# Design review: a helical minibinder for *Spiroplasma* ferritin

A tyrosine set among acidic side chains is the most distinctive feature of this site on ferritin from *Spiroplasma*. Structures and outcomes alike are computed here; nothing has been measured.

Target sequence: MLTKEMEKDLQQYINEHLKMQFFCYNLSSAAEKLGFPGFSHYFQVQAQDEILHQRRIMNFVLDRDGHYEVKNITEEYHNVKNITELMETYQTKRAYFADLTNKLAHHAQEVVDLVTYKFYDWFIIDFYEELAEIKDIIDWIKMSDNSYYNIDDKMGAKEEPDTLAVIDPFSPHA

Starting binder, the first template: DELRRRIRRGAEVFAERLAKYPRDEEEIVDALAERMAERFAPKGATPEEIEALKEEIRDLLREFLNQ

Backbone model:
């Protein structure tokens, strides 16, 4: 059973994943405009991942007899000059999201809701790997000598997530 | 060497965030190794091959965290 405090936190967390989804769609459009169709595809895949994350949280709330409401979402398009600025904007947003996740996990621990605390672990580990990936991409861009073709081609090869799997809140599935 | 670079980046992110949000280091190393092995395992890898990959990732994570 969820307390009102944990319901409120999880409500915020669902909304933040929705915001991240829309942010990734905006980055996809920006990448295409900059001439990087591979990066554009990468961000569409990242947006798909956010949908699965939302369902994981929604299922956790419902499994614990909680309630959530999908709130109005406002996400603005960011004018970026180049692919480096695009990726740094993404890095900043993901770092903020990782900080939020840790704060919500800490709150669950403080109120001794250890099941909800454990629920956040999946996301915390996922963000370590995601932030590492972003750092690699940014460093690769910075080390490139005006040839982004290989980077863009690799970004375009990102596999879509398996959407046939039922999302279990505690599944190790990424 | 793409995997090794990614492991080094993961260790860097972990060290940075561990300073801000303390966690049991070995639990995180184990969880990261599981996630990275899942991402980087060759298609059709046997359970034995996957376990060997996890151990390699754990060893490298520990190495990078001690630098």
């Amino acid at each position: 059973m969820l307390t009102k405090e944990m319901e409120k936190d999880l409500q915020q967390y669902i909304n933040e994943h929705l915001k991240m989804q829309f942010f990734c769609y905006n980055l996809s459009s920006a990448a295409e405009k900059l001439g990087f169709p591979g990066f554009s595809h990468y961000f569409q895949v990242q947006a798909q991942d956010e949908i699965l994350h939302q369902r994981r949280i929604m299922n956790f709330v419902l499994d614990r007899d909680g309630h959530y409401e999908v709130k109005n979402i406002t996400e603005e398009y960011h004018n970026v000059k180049n692919i480096t600025e695009l990726m740094e904007t993404y890095q900043t947003k993901r770092a903020y999201f990782a900080d939020l996740t840790n704060k919500l996990a800490h709150h669950a621990q403080e109120v001794v809701d250890l099941v909800t605390y454990k629920f956040y672990d999946w996301f915390i580990i996922d963000f370590y790997e995601e932030l590492a990936e972003i750092k690699d991409i940014i460093d690769w861009i910075k080390m490139s000598d005006n040839s982004y073709y290989n980077i863009d081609d690799k970004m375009g090869a990102k596999e879509e997530p398996d959407t046939l799997a039922v999302i279990d809140p505690f599944s190790p599935h990424a | 060497d793409e995997l090794r670079r990614r492991i080094r980046r993961g260790a860097e992110v972990f060290a940075e965030r561990l300073a801000k949000y303390p966690r049991d280091e070995e639990e995180i190393v184990d969880a990261l190794a599981e996630r990275m092995a899942e991402r980087f395992a060759p298609k059709g890898a046997t359970p034995e091959e996957i376990e060997a990959l996890k151990e390699e990732i754990r060893d490298l994570l520990r190495e990078f965290l001690n630098q």

The tyrosine is the target's Y128. Around it lie acidic D99, D121, D126, E129, E133 and D136, greasy I125, L131 and A132, and basic K135 and K154. The binder, a 67-residue minibinder, meets them with two helices and the loop between. In the starting model, its F14 and V13 pack against Y128, while several arginines pair with the acids.

## 1. F14V/Y21V

This candidate puts valine at F14 in helix 1 and at Y21 in the loop. It is a poorer predicted binder than the template, which stays. F14 packs on the target's Y128, and Y21 on D99 and N102. The model finds no reliable placement for the candidate, so its new contacts can't be read. Valine is smaller than either aromatic ring, which probably costs contact, but the pair doesn't show which mutation matters.

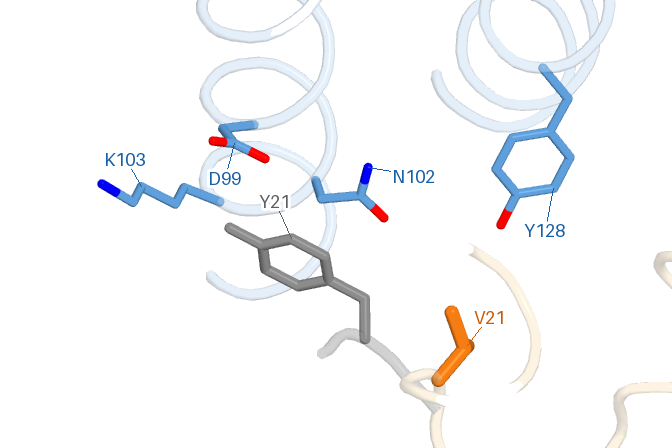
Y21V laid onto the template's pose, with the old side chain gray, the new one orange and target residues D99, N102, K103 and Y128 blue. Throughout, dashed lines are the polar contacts of just the one model drawn; the discussion ignores those that don't recur across predictions.

## 2. E2R/R39S

Here E2, near the start of helix 1, becomes arginine, and R39 in helix 2 becomes serine. Together they are predicted to impair binding, so the template is kept. In the template, E2 forms a salt bridge with the target's K154, and R39 another with D126. The candidate has no dependable pose. The likely reason is charge: R2 would repel K154, and S39 has no charge to offer D126.

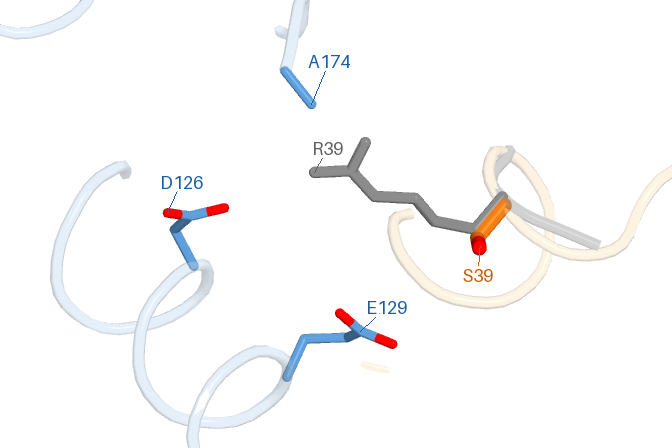
R39S laid onto the template's pose, near target residues D126, E129 and A174.

## 3. R17Y/E38K

R17 in helix 1 becomes tyrosine and E38 in helix 2 becomes lysine. The pair is predicted to be strongly advantageous, and this candidate becomes the template. R17 had a salt bridge with the target's D99 and packed on Y128. Y17 instead packs on A98, D99, Y128 and L131, and its side chain hydrogen-bonds to the backbone of A95. E38 had only marginal contact with P172 and H173, whereas the side chain of K38 hydrogen-bonds to the backbone of H173. Tyrosine probably suits this partly greasy, partly polar patch, though the two mutations aren't separated.

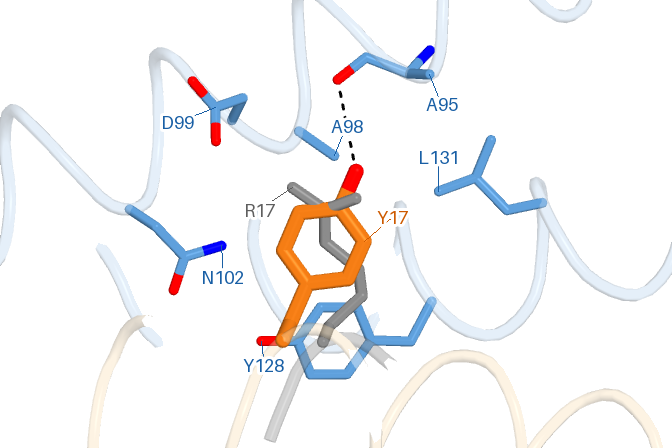
R17Y among target residues A95, A98, D99, N102, Y128 and L131.

## 4. R5E/L32F

R5 in helix 1 turns acidic, and L32 in helix 2 becomes phenylalanine. The combination is predicted to be severely damaging, and the template stands. R5 sits at the edge of the target's D136, D139 and W140, while L32 packs on E129. No trustworthy pose emerges for the candidate. A glutamate at position 5 would probably be repelled by the two aspartates; the share owed to F32 is unknown.

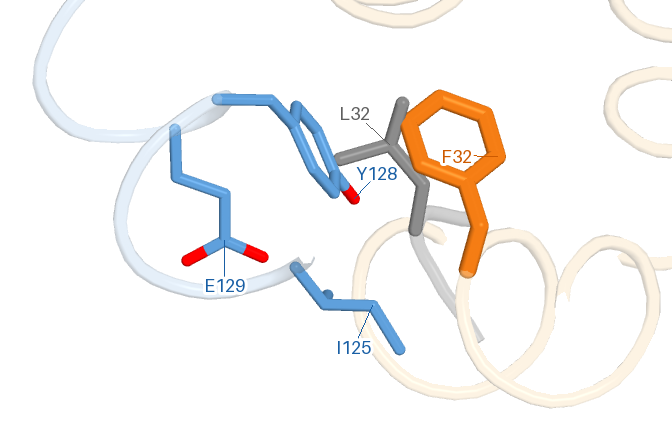
L32F beside target residues I125, Y128 and E129.

## 5. V13W/R23N

V13 in helix 1 becomes tryptophan, and R23 in the loop becomes asparagine. This is a far poorer predicted binder, so the template carries on. V13 packs on the target's Y128 and L131. R23 has a salt bridge with D121 and a hydrogen bond to Y117. The candidate's own contacts can't be read with any confidence. Tryptophan may be too bulky for the space valine fills, and asparagine can't replace the lost charge; either could contribute.

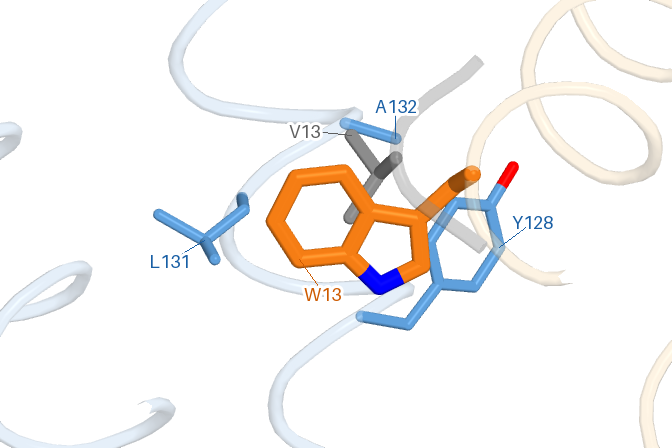
V13W beside target residues Y128, L131 and A132.

## 6. F14V/P22I

F14V returns, now on the newer template and joined by P22I in the loop. The candidate is predicted to be greatly destabilizing to the complex, and the template remains. F14 packs on the target's Y128, while P22 has no steady contact with the target. The new pose is unreliable. These contacts don't account for so large a drop; losing proline's rigidity in the loop is one possible factor.

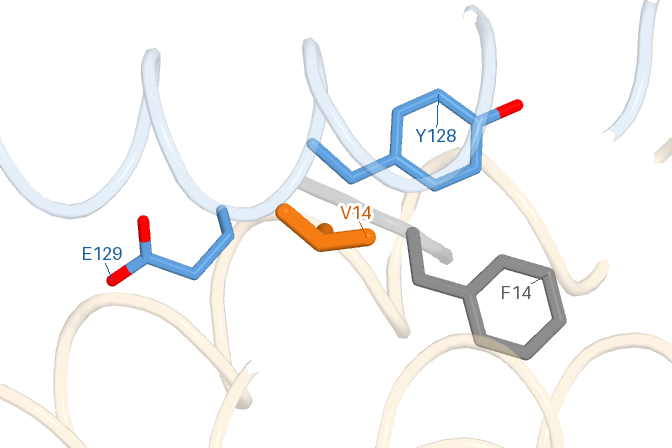
F14V laid onto the template's pose, beside target residues Y128 and E129.

## 7. G10N/I28L

G10 in helix 1 becomes asparagine, and I28 in helix 2 becomes leucine. This is a better predicted binder and the new template. N10 makes only glancing contact with the target's Y128, E129 and A132. L28 keeps I125, gains D121 and gives up Y128. Elsewhere, R6 loses its salt bridge with E129 and R39 its packing there. As the contacts hardly explain the gain, a plausible source is the helix itself, since glycine is the more flexible residue.

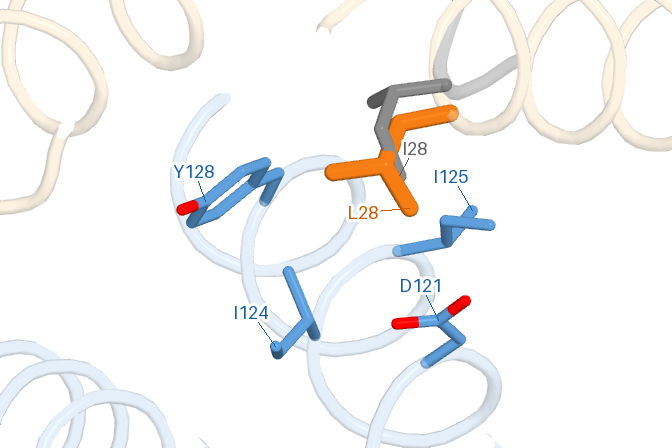
I28L among target residues D121, I124, I125 and Y128.

## 8. N10V/V29I

Position 10 changes again, from asparagine to valine, alongside V29I in helix 2. The pair is predicted to be helpful, and the template is updated with both. V10 now packs on the target's A132, a sensible match of small greasy side chains. Neither V29 nor I29 steadily touches the target. R35 also gains packing on I125, and M36 on E129. The separate effect of each mutation remains open.

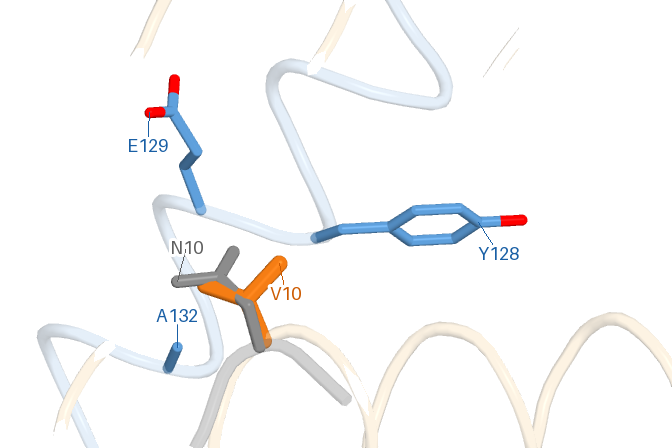
N10V beside target residues Y128, E129 and A132.

## 9. L32K/R39I

In helix 2, L32 becomes lysine and R39 becomes isoleucine. The candidate is predicted to be highly damaging, leaving the template in place. L32 packs on the target's I125 and E129, and R39 now has its salt bridge with E129. The candidate yields no dependable pose. Isoleucine can't pair with an acid, which probably hurts, while K32 gives up a greasy side chain facing I125.

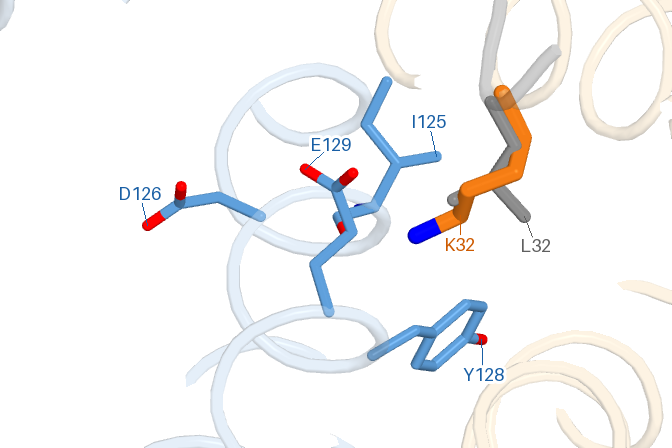
L32K laid onto the template's pose, near target residues I125, D126, Y128 and E129.

## 10. R5A/Y17A

Two helix 1 residues, R5 and Y17, are cut back to alanine. The result is predicted to impair binding, and the template is retained. R5 loses its salt bridge with the target's D136, and A5 has no steady contact. A17 still packs on Y128 but no longer on A98 or L131. R23 also loses packing on I124. Alanine is simply too small to replace what either side chain provides, though the pair leaves their shares unresolved.

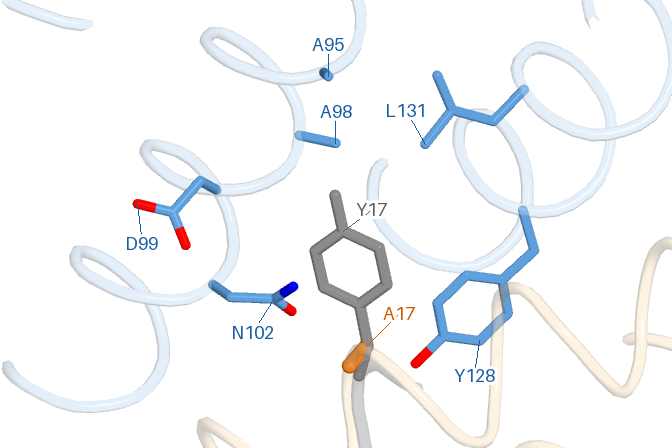
Y17A among target residues A95, A98, D99, N102, Y128 and L131.

## 11. E2Q/Y17R/R39A

E2 becomes glutamine, Y17 goes back to arginine and R39 becomes alanine. This candidate is predicted to be very harmful, so the template holds. E2 sits at the edge of the target's W140 and K154, Y17 packs on A98, Y128 and L131, and R39 pairs with E129. The new pose is not reliable. A39 removes a charge that suits E129, and R17 removes an aromatic ring; the triple doesn't rank these losses.

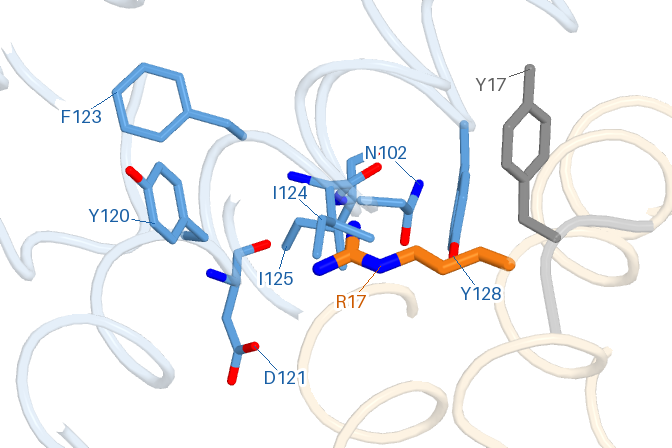
Y17R laid onto the template's pose, near target residues N102, Y120, D121, F123, I124, I125 and Y128.

## 12. Y17L/L28F

Y17 becomes leucine, and L28 becomes phenylalanine. Against the template, which stays, this is a poorer predicted binder. L17 packs only on the target's Y128, losing A98 and L131. F28 keeps D121 and I125 and adds I124 and Y128, yet this broader contact doesn't rescue the candidate. Leucine has neither the ring nor the hydroxyl of tyrosine, a probable but unisolated cause.

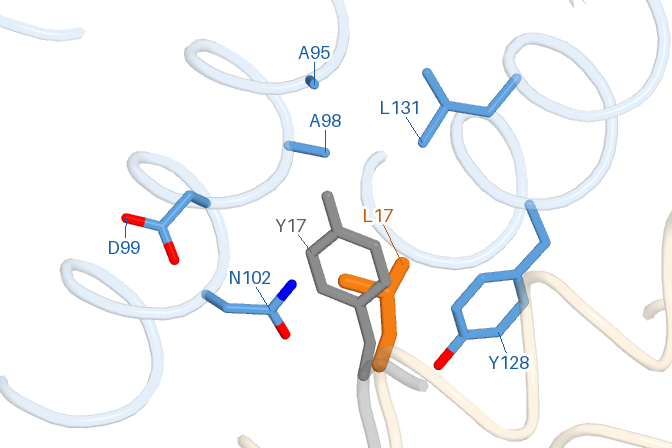
Y17L among target residues A95, A98, D99, N102, Y128 and L131.

## 13. V13K/R35Y

V13 becomes lysine and R35, in helix 2, becomes tyrosine. The pair is predicted to be tolerated, with no real change, and the template is not replaced. K13 keeps the target's L131 but loses Y128 and K135. Y35 gives up salt bridges with D126 and E129, yet hydrogen-bonds to D126 and packs on I125, E129 and H173. Tyrosine's ring and hydroxyl may make up for the lost charge.

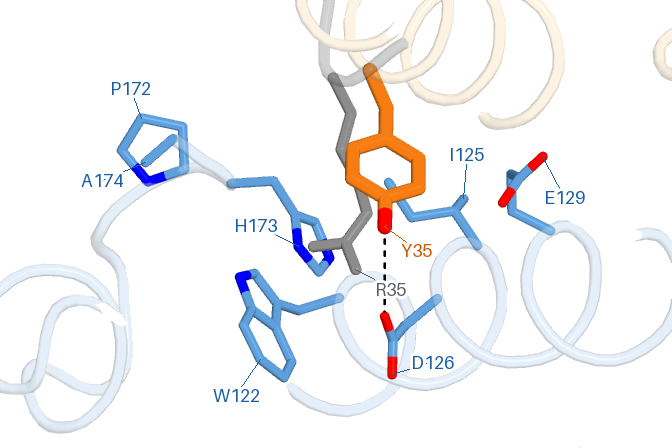
R35Y among target residues W122, I125, D126, E129, P172, H173 and A174.

## 14. Y21F/R23K

Both loop mutations are conservative: Y21 loses its hydroxyl, and R23 becomes lysine. They are nonetheless predicted to be harmful together, and the template is unchanged. Y21 hydrogen-bonds to the target's D99 and packs on D99, N102 and K103. F21 keeps N102 but shifts to A105, H106 and Y117. K23 retains the salt bridge with D121 and packing on I124. The missing hydroxyl is therefore the likelier problem, though not a proven one.

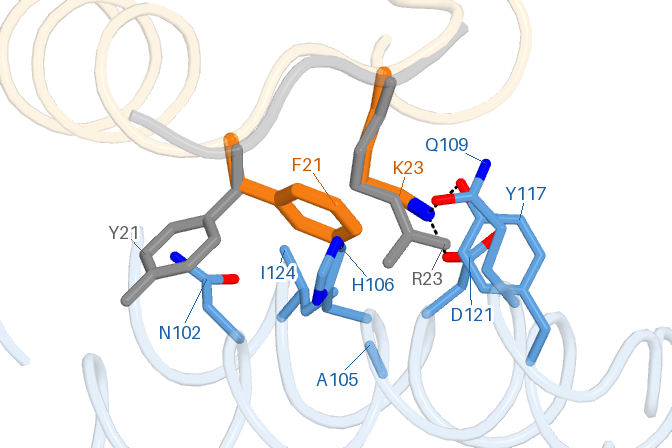
Y21F and R23K among target residues N102, A105, H106, Q109, Y117, D121 and I124.

## 15. R9S/V10N/F14V

Three helix 1 residues change: R9 to serine, V10 back to asparagine and F14 to valine. The candidate is predicted to improve binding and becomes the template. S9 replaces salt bridges to the target's D136 and D139 with a hydrogen bond to D136, and still packs on A132, as does N10. V14 only grazes Y128. Meanwhile, E12 gains a salt bridge with K135. Removing R9's positive charge beside K135 may favor that pairing, but the credit belongs to the set.

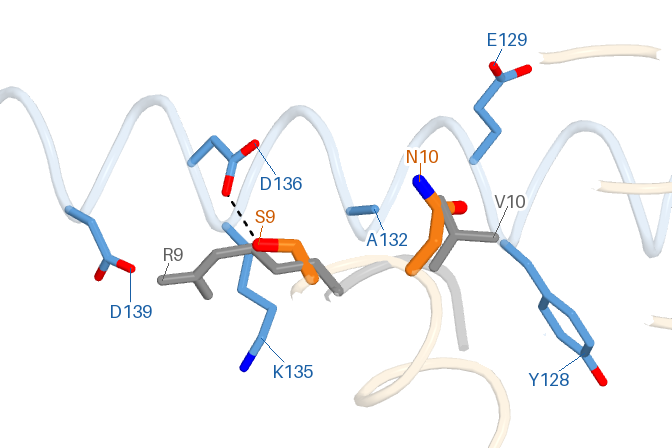
R9S and V10N among target residues Y128, E129, A132, K135, D136 and D139.

## 16. E12Q/A31K/R35H

E12 in helix 1 becomes glutamine; in helix 2, A31 becomes lysine and R35 histidine. Together they are predicted to stabilize the complex, and the template takes on all three. Q12 trades the salt bridge with the target's K135 for a hydrogen bond. K31 keeps packing on I125 and adds a salt bridge with D121, a natural pairing of opposite charges. H35 loses the salt bridges with D126 and E129 but packs on I125, E129 and H173. N10 also gains a hydrogen bond to E129. Which mutation helps most is unresolved.

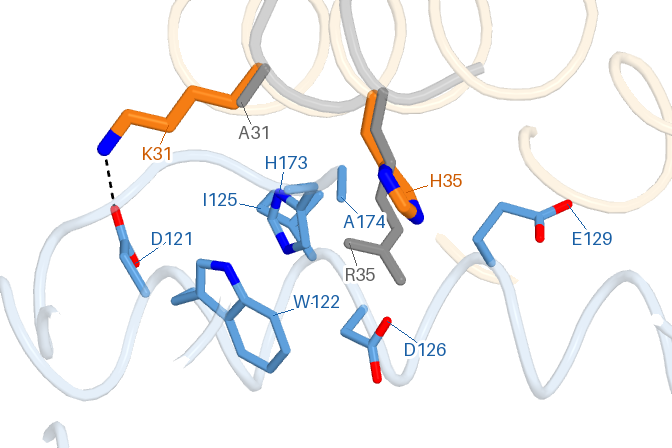
R35H and A31K among target residues D121, W122, I125, D126, E129, H173 and A174.

## The best design and what the site wants

The last template is the overall best, and a far better predicted binder than the start.

Final binder: DELRRRIRSNAQVVAEYLAKYPRDEEELIDKLAEHMAKRFAPKGATPEEIEALKEEIRDLLREFLNQ

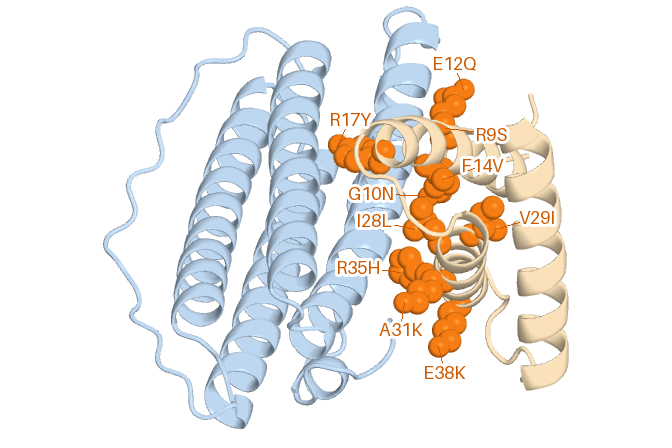
The whole final complex, with the target pale blue, the binder pale orange and the side chains that differ from the start shown as orange spheres.

The predictions favor an aromatic, hydroxyl-bearing side chain at binder position 17, against the target's A98, Y128 and L131: tyrosine arrives with a large gain, and alanine, arginine and leucine all appear in losing sets. Tyrosine also looks best at 21, near D99 and N102, where valine and phenylalanine both fare worse in company.

The acidic surface calls for positive charge. Arginine is the safest choice at 5, 23 and 39, since every replacement tried there belongs to a losing set. K31 facing D121 fits the same pattern. Near basic K154, glutamate at 2 is the better-supported choice.

Leucine is favored at 32, and a compact valine at 13 is a sound default, though lysine there is tolerated alongside R35Y. Other positions are more forgiving. Position 35 accepts arginine, tyrosine or histidine; position 10 accepts asparagine or valine; and F14 can become valine in the right company, despite losing in two other pairs.

What to avoid is acid at 5, lost charge at 39 and trimming at 17. Since nearly every trial mixes mutations, single changes at 17, 21 and 39 would be the most informative next tests.